User: How can a nanobody grip a surface that mixes greasy side chains, acidic groups and exposed backbone? That is the problem posed by this site on a bacterial polyketide cyclase.

The target is: MTDRDDIIDVLVRYATGIDRRDWPLFRTVFTEDCVLDYGEIGSWDGVDAVTEFMEQTHAMAGHTLHRMSNHAITVAGDTATARTYIDALVLAQNNNSGVNAVGFYDDELVRTGHGWHISRRKFTPVRVVGV

The starting nanobody is: QVQLQESGGGLVQAGGSLRLSCAVSGSTIRKYIMDWYRQAPGKQRELVASLFLGLPIGYADSVKGRFTITRDNAKNTVYLQMNSLKPEDTAVYYCHARRNGRGRGRDREDYWGQGTQVTVSS

Here is the predicted structure of the unmutated complex.
């Protein structure tokens, strides 16, 4: 398996963790001291803070679907950058309405003895709308 | 300056309905978690409903199934639809806007409205 394949698996695990409400799995995606900047939506220092946010905002969700695609990955030894297109659908509890967020994740990643992890993420929204 | 103005309160008989409105000026509601709180005489203020990006993210157990939080982005306004009202729902209802927290060392940005009285007669 290549570093590219492993990094794509990390990005998929992010989506799987959220969509299955598997917060232990979700936490494995990030370094403990990660920094996430989602602009006006919010920003978080540390995996505990971002996990709490995701858990809170999905606690009453119905179906969700986080699709990750168009990966542009550059690996340099034990560090990497990745741009990913994100298309996230989060429906309300009754599945009759919700939010669709599309945009880009620009990630910095580090490789440890336990594999690749996201150390920094910037979300750049293209469109965030009610459905 | 960000300002929140509640309206729509009043007197209603048990079983009735009201819709509260919270008009926000000075900023877009899209960047806040928008909450409704209420405070009955002699009680602590309690969270009633929360909404983020148009998605309800929480309701108090005492109002689940009866109250619905929504928004209208074009009017920069958040609503609380209150159905099947009970005398226990009598309180001053407050609109509240907060930014999602940062992990460390970040000042919280939050704003409160002045409140609107809801009185439910038996």
């Amino acid at each position: 398996m290549t570093d590219r394949d492993d990094i794509i698996d990390v990005l998929v695990r992010y989506a799987t963790g959220i969509d299955r409400r598997d917060w232990p799995l979700f936490r494995t995606v990030f370094t403990e001291d990660c920094v996430l900047d989602y602009g006006e939506i919010g920003s978080w220092d540390g995996v505990d803070a971002v996990t709490e946010f995701m858990e809170q905002t999905h606690a009453m969700a119905g179906h969700t679907l986080h699709r990750m695609s168009n990966h542009a990955i550059t690996v340099a030894g034990d560090t990497a950058t990745a741009r990913t297109y994100i298309d996230a659908l989060v429906l309300a509890q009754n599945n009759n309405s919700g939010v669709n967020a599309v945009g880009f994740y620009d990630d910095e990643l580090v490789r440890t003895g336990h594999g690749w992890h996201i150390s920094r993420r910037k979300f750049t929204p293209v469109r965030v709308v009610g459905v | 300056q960000v300002q929140l103005q509640e309206s729509g309160g009043g007197l209603v008989q048990a079983g009735g309905s009201l819709r509260l409105s919270c008009a926000v000026s000075g900023s877009t509601i899209r960047k806040y978690i928008m909450d409704w709180y209420r405070q009955a005489p002699g009680k602590q203020r309690e969270l009633v409903a929360s909404l983020f990006l148009g998605l309800p993210i929480g309701y108090a157990d005492s109002v689940k199934g009866r109250f619905t939080i929504t928004r209208d982005n074009a009017k920069n306004t958040v609503y609380l639809q209150m159905n099947s009202l009970k005398p226990e729902d009598t309180a001053v209802y407050y609109c509240h806007a907060r930014r999602n927290g940062r992990g460390r060392g970040r000042d919280r940005e939050d704003y409160w409205g002045q409140g609107t009285q809801v009185t439910v007669s038996s």

Model: Nonpolar groups need a close fit, and polar groups need partners to replace the water they lose. Every structure and outcome here is a computed prediction, with no measurement behind it. Numbering is sequential along each chain, not an antibody scheme. Each candidate is built on the best design so far, the incumbent, and compared with it.

User: The binder's F52, in CDR2, rests against target I41 and F53. What does F to L at position 52 do?

Model: The modelled interface deteriorates sharply, and no reliable pose emerges. Leucine is still hydrophobic, but probably cannot replace the ring's broad, flat surface.

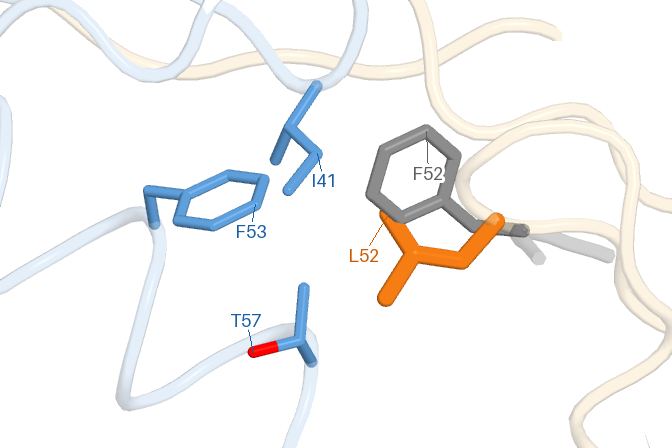
F to L at position 52 beside target I41, F53 and T57, with the old side chain gray, the new one orange and target residues blue. Dashes in these pictures mark polar contacts in a single prediction; the text follows the consensus of the predictions, so the two can differ.

User: Consider L to F at position 53, R to T at 102 and G to H at 103. Binder L53 contacts target I41, R102 hydrogen-bonds to target S43, and G103 grazes target D45 and A49.

Model: The set is computed to be highly unfavorable. The binder has no dependable placement, and blame cannot be divided among the mutations.

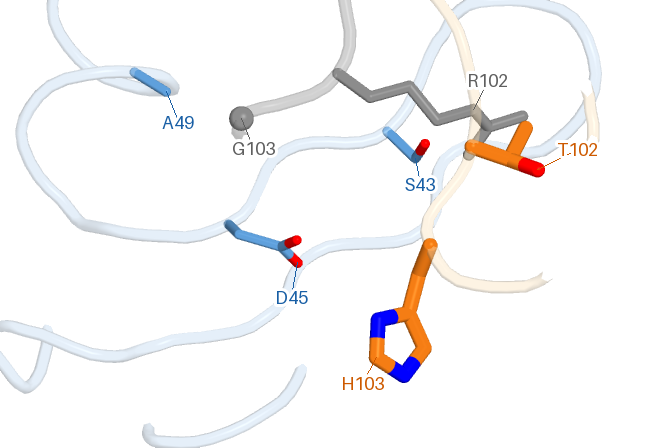
G to H at 103 and R to T at 102, overlaid on the earlier pose near target S43, D45 and A49.

User: What about F to L at position 52, against target I41 and F53, plus G to Y at 101, whose backbone hydrogen-bonds to target W44?

Model: Again the modelled interface deteriorates severely, leaving the pose uncertain. The leucine does this alone, so little can be learned about the tyrosine.

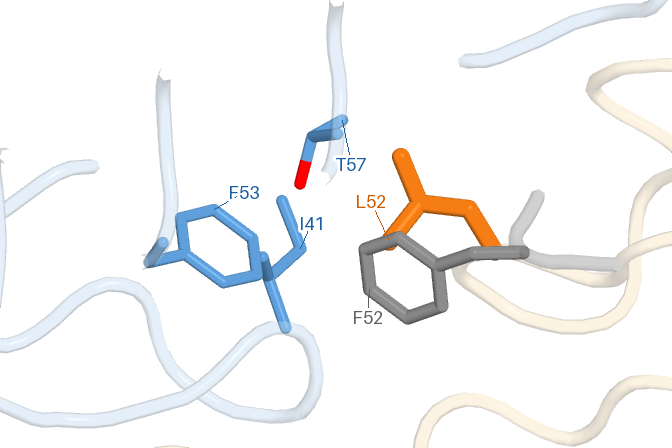
F to L at position 52 near target I41, F53 and T57.

User: Binder Y59 lies against target M60. How does Y to F at position 59 fare?

Model: The modelled interface holds about level, and the incumbent stays. Phenylalanine keeps the methionine contact, suggesting that the hydroxyl is dispensable.

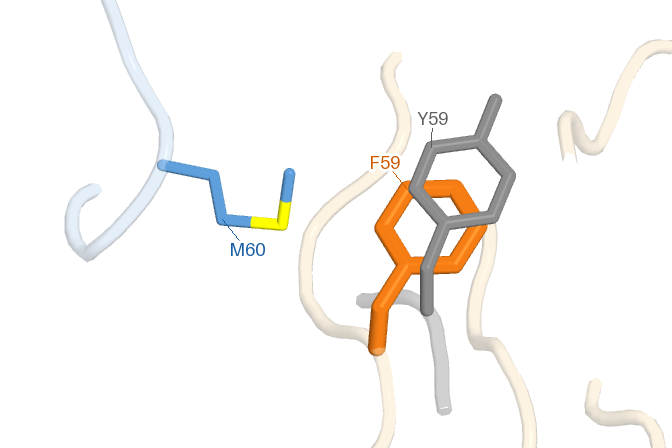
Y to F at position 59 with target M60.

User: And F to Y at position 52, the ring on target I41 and F53?

Model: That is computed to be strongly unfavorable, with no trustworthy pose. Aromaticity is apparently not enough: the hydroxyl may crowd the patch or be buried without a partner.

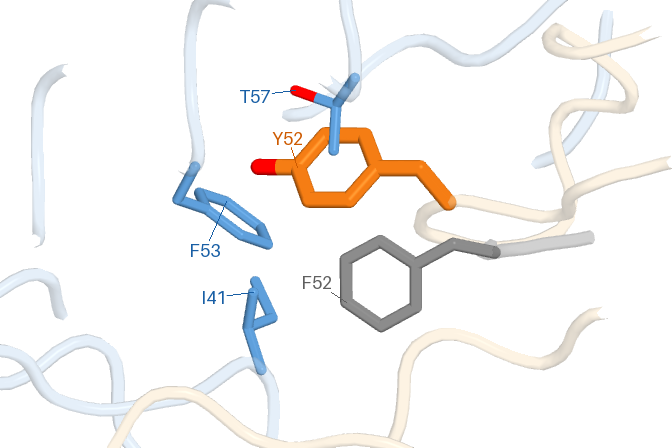
F to Y at position 52 beside target I41, F53 and T57.

User: Binder P56 only brushes target M60. What happens with P to K at position 56?

Model: The modelled interface deteriorates greatly, and the binder's placement becomes unclear. Lost contact hardly explains that; proline may be holding CDR2 in shape.

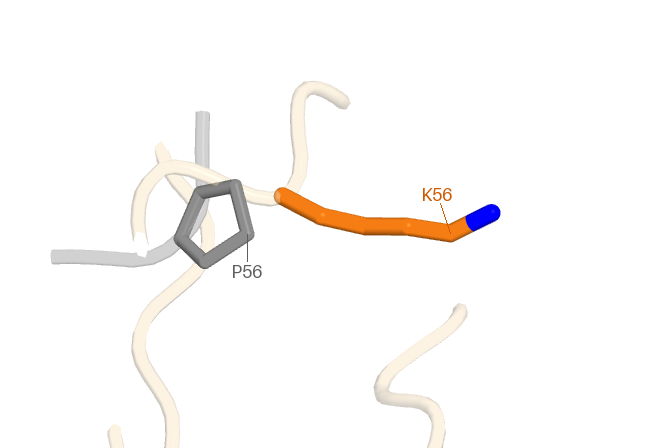
P to K at position 56, with no target residue near enough to draw.

User: Binder G54 has no lasting contact with the target. What about G to D at position 54?

Model: The modelled interface improves, making this the incumbent. D54 sits against target G130 and hydrogen-bonds to its backbone, plausibly anchoring the loop. Nearby, binder F52 gains target T57, and binder L53 shifts from target I41 to V99.

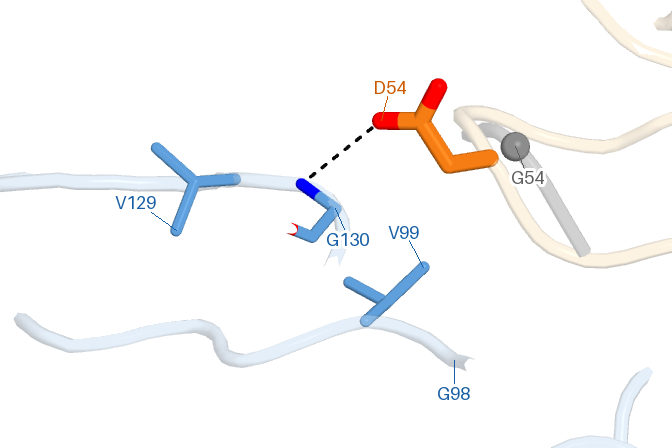
G to D at position 54 among target G98, V99, V129 and G130.

User: Take L to F at position 53, now on target V99, with G to D at 101, which skims target S43 and W44.

Model: The pair is computed to be very unfavorable and yields no credible pose. Added bulk or a poorly accommodated charge could be responsible, but neither is isolated.

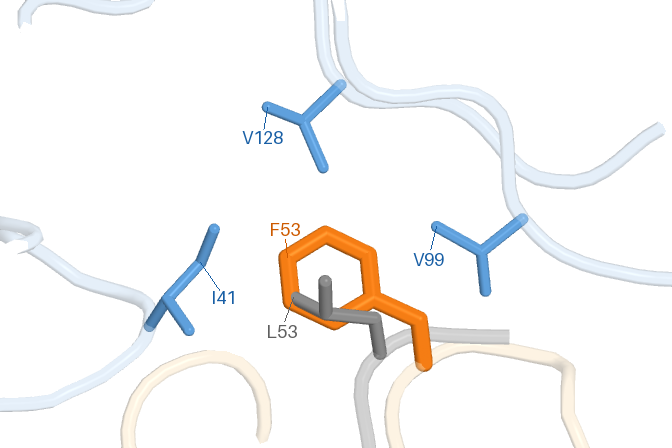
L to F at position 53 near target I41, V99 and V128.

User: In CDR1, T28 just reaches target E40. Does T to S at position 28 matter?

Model: The modelled interface is essentially unchanged, so threonine stays. Serine makes no steady contact, suggesting the original touch contributes little.

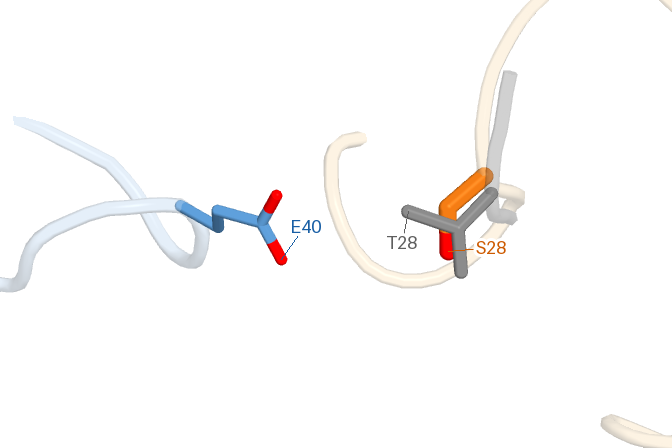
T to S at position 28 beside target E40.

User: Suppose Y to L at position 59, on target M60, accompanies N to K at 100, which contacts target I41 and hydrogen-bonds to its backbone.

Model: The modelled interface deteriorates markedly. L59 still meets target M60, while K100 leaves target I41 for a salt bridge with target E52. That may be a poor exchange for the backbone bond, though losing the ring at 59 could also matter.

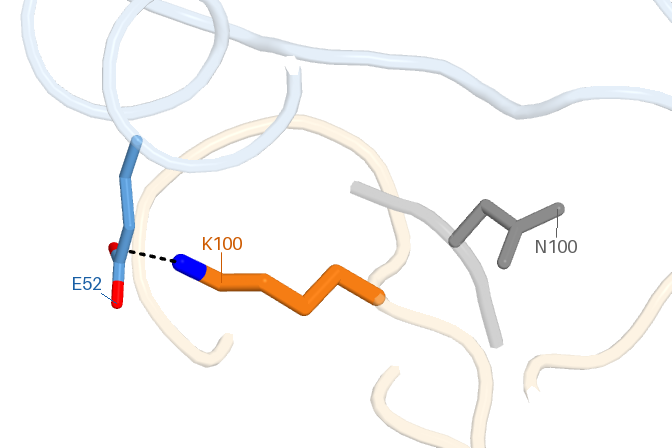
N to K at position 100 near target E52, with the old binder overlaid on the new pose.

User: What of P to V at position 56 and R to V at 98? The proline grazes target M60 and A92, and the arginine grazes target Q56.

Model: Together they are computed to be deeply unfavorable, with no settled pose. This fits a structural role for proline, but the arginine's loss may contribute.

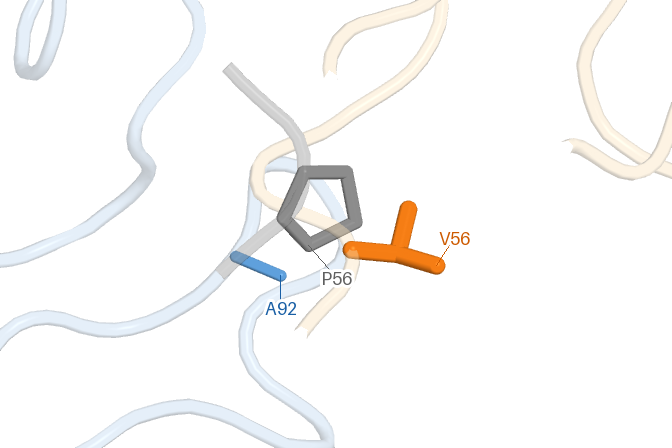
P to V at position 56 near target A92.

User: Now K to R at position 31, G to K at 58 and G to S at 101. Binder K31 lies on target E40, G58 brushes target M60, and G101 brushes target S43 and W44.

Model: The combination is computed to be favorable, and all three carry forward. R31 and K58 keep their predecessors' contacts, while S101 nestles against target S43 and hydrogen-bonds to its backbone. Binder R98 gains a hydrogen bond to target Q56, and binder N100's backbone gains one to target W44. Better pairing along the strand is a plausible reason, though no single mutation can take credit.

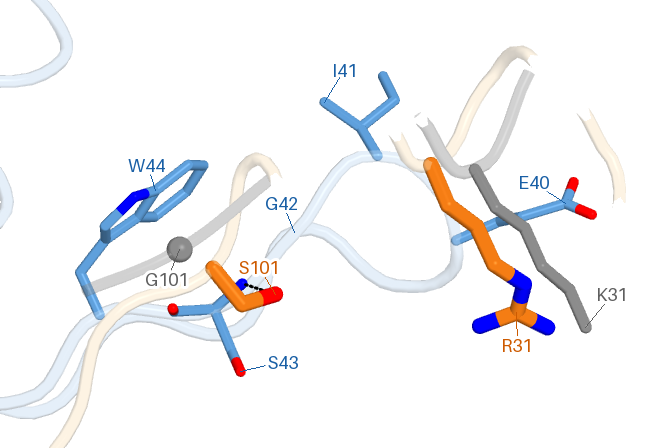
G to S at 101 and K to R at 31 along target E40, I41, G42, S43 and W44.

User: How about P to I at position 56, lightly touching target M60 and A92?

Model: The modelled interface deteriorates substantially. Isoleucine still grazes target M60, but binder L55 loses target A92 and binder Y59 loses M60, despite new contacts elsewhere. Proline probably positions its neighbors by restricting the backbone.

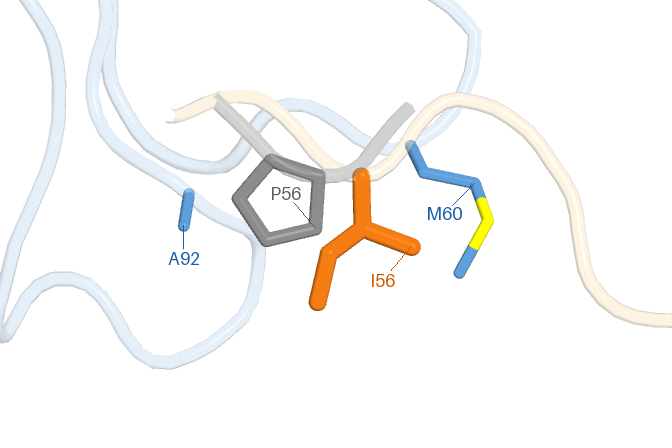
P to I at position 56 with target M60 and A92.

User: Consider I to V at position 33, R to K at 102 and R to I at 104. Binder I33 skims target F53 and Q56. R102 pairs backbones with target S43 and D45, contacts A49 and forms a salt bridge with E52. Binder R104's backbone bonds to target D45.

Model: This candidate is computed to be very unfavorable. K102 and I104 retain those contacts, but V33 loses touch. Although other contacts form, the hydrogen bonds from binder R98 to target Q56 and binder N100 to target I41 disappear. Those indirect losses may explain it; the responsible mutation is unclear.

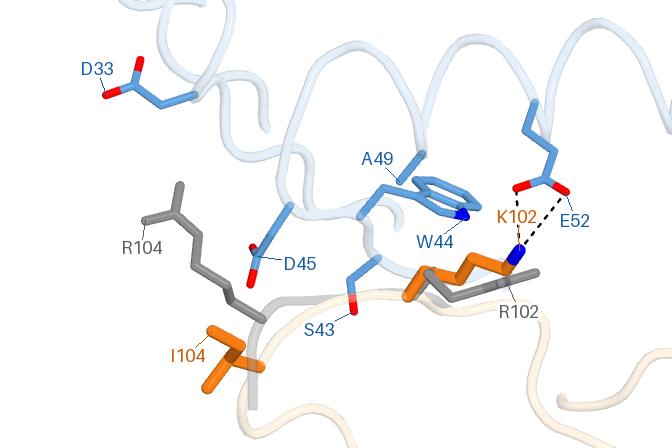
R to K at 102 and R to I at 104 near target S43, D45, A49 and E52.

User: Binder F52 now spans target I41, F53 and T57. What does F to I at position 52 give?

Model: A large deterioration of the modelled interface. Isoleucine keeps target F53 and T57 but misses I41. Binder D54 also loses target G130, and binder R98 its bond to target Q56, so the ring likely helps seat both loops.

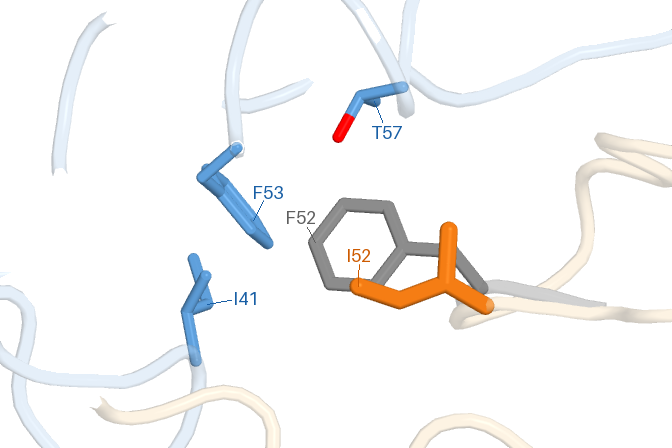
F to I at position 52 beside target I41, F53 and T57.

User: Binder R30 forms a salt bridge with target E40, and R99 has no steady partner. What about R to S at position 30 with R to P at 99?

Model: The modelled interface improves, and both join the incumbent. S30 merely brushes target E40 and I41, and P99 has no steady contact. Binder R106 gains a salt bridge with target D45, and binder I57 reaches target Q56. Proline may stiffen CDR3 usefully, but the two effects cannot be separated.

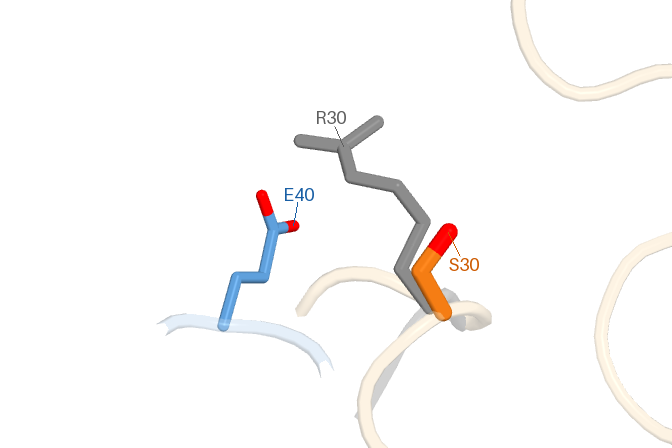
R to S at position 30 beside target E40.

User: Take D to Y at position 54 and R to Y at 106. Binder D54 bonds to target G130's backbone, while R106 hydrogen-bonds to target S43 and pairs with D45.

Model: The result is computed to be unfavorable. Y54 lies against target V99, V129 and G130, and Y106 against target S43, but the old hydrogen bonds and salt bridge at these positions are gone. Extra packing apparently fails to compensate.

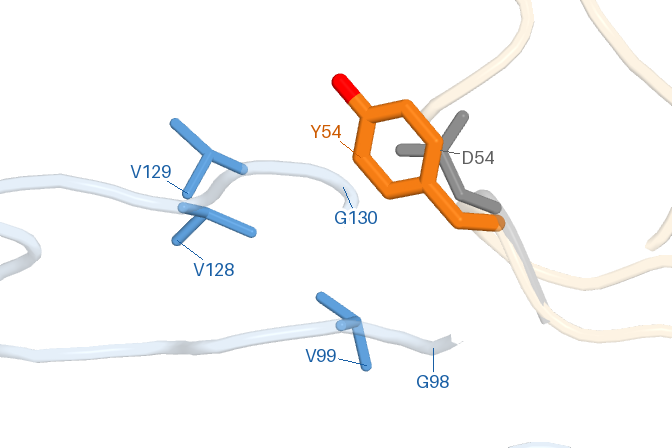
D to Y at position 54 among target G98, V99, V128, V129 and G130.

User: On this incumbent, how does F to I at position 52 fare, replacing the ring on target I41, F53 and T57?

Model: The modelled interface deteriorates heavily. Isoleucine again misses target I41, binder L53 loses target V99, and binder D54 loses its bond to target G130. New hydrogen bonds to target E40 seem unable to offset a poorly seated CDR2.

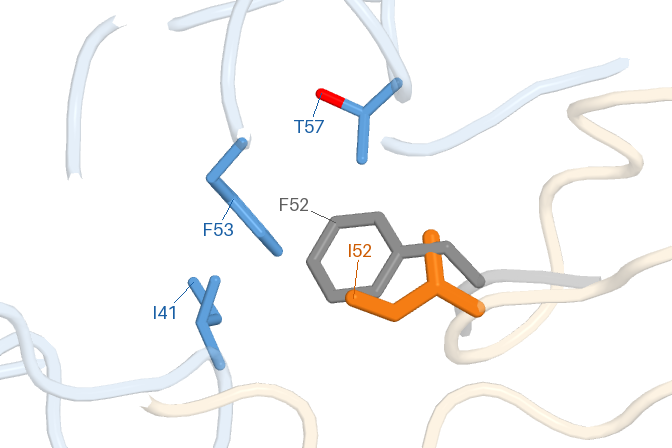
F to I at position 52 with target I41, F53 and T57.

User: Which design comes out best overall?

Model: The one carrying R to S at 30, K to R at 31, G to D at 54, G to K at 58, R to P at 99 and G to S at 101. Its modelled interface improves greatly over the start and is confidently predicted.

Its sequence is: QVQLQESGGGLVQAGGSLRLSCAVSGSTISRYIMDWYRQAPGKQRELVASLFLDLPIKYADSVKGRFTITRDNAKNTVYLQMNSLKPEDTAVYYCHARPNSRGRGRDREDYWGQGTQVTVSS

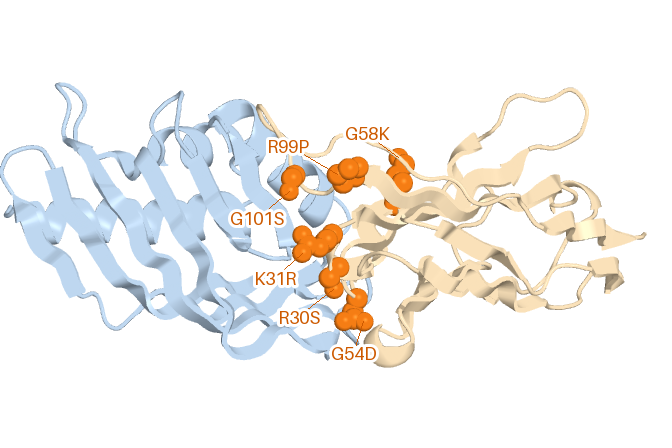
The final complex, with the target pale blue, the binder pale orange and side chains that differ from the start as orange spheres.

User: So what does this target want from a binder?

Model: The predictions favor a hydrophobic CDR2 with a precise shape: phenylalanine at 52 on target I41, F53 and T57, proline at 56, and aspartate at 54 to bond with target G130's backbone. The best design also places leucines at 53 and 55 against target V99, V90 and A92, and an aromatic ring at 59 against target M60, where tyrosine and phenylalanine serve about equally.

In CDR3 they favor polar pairing with the target strand from I41 to D45, through asparagine at 100, serine at 101 and the backbone of 102 and 104. Arginines at 98 and 106 meet target Q56 and D45. Support for these choices comes from contacts and combined mutations, so it is less direct.

The predictions argue against replacing binder F52 or P56, and caution against trading backbone hydrogen bonds for extra bulk or a new salt bridge.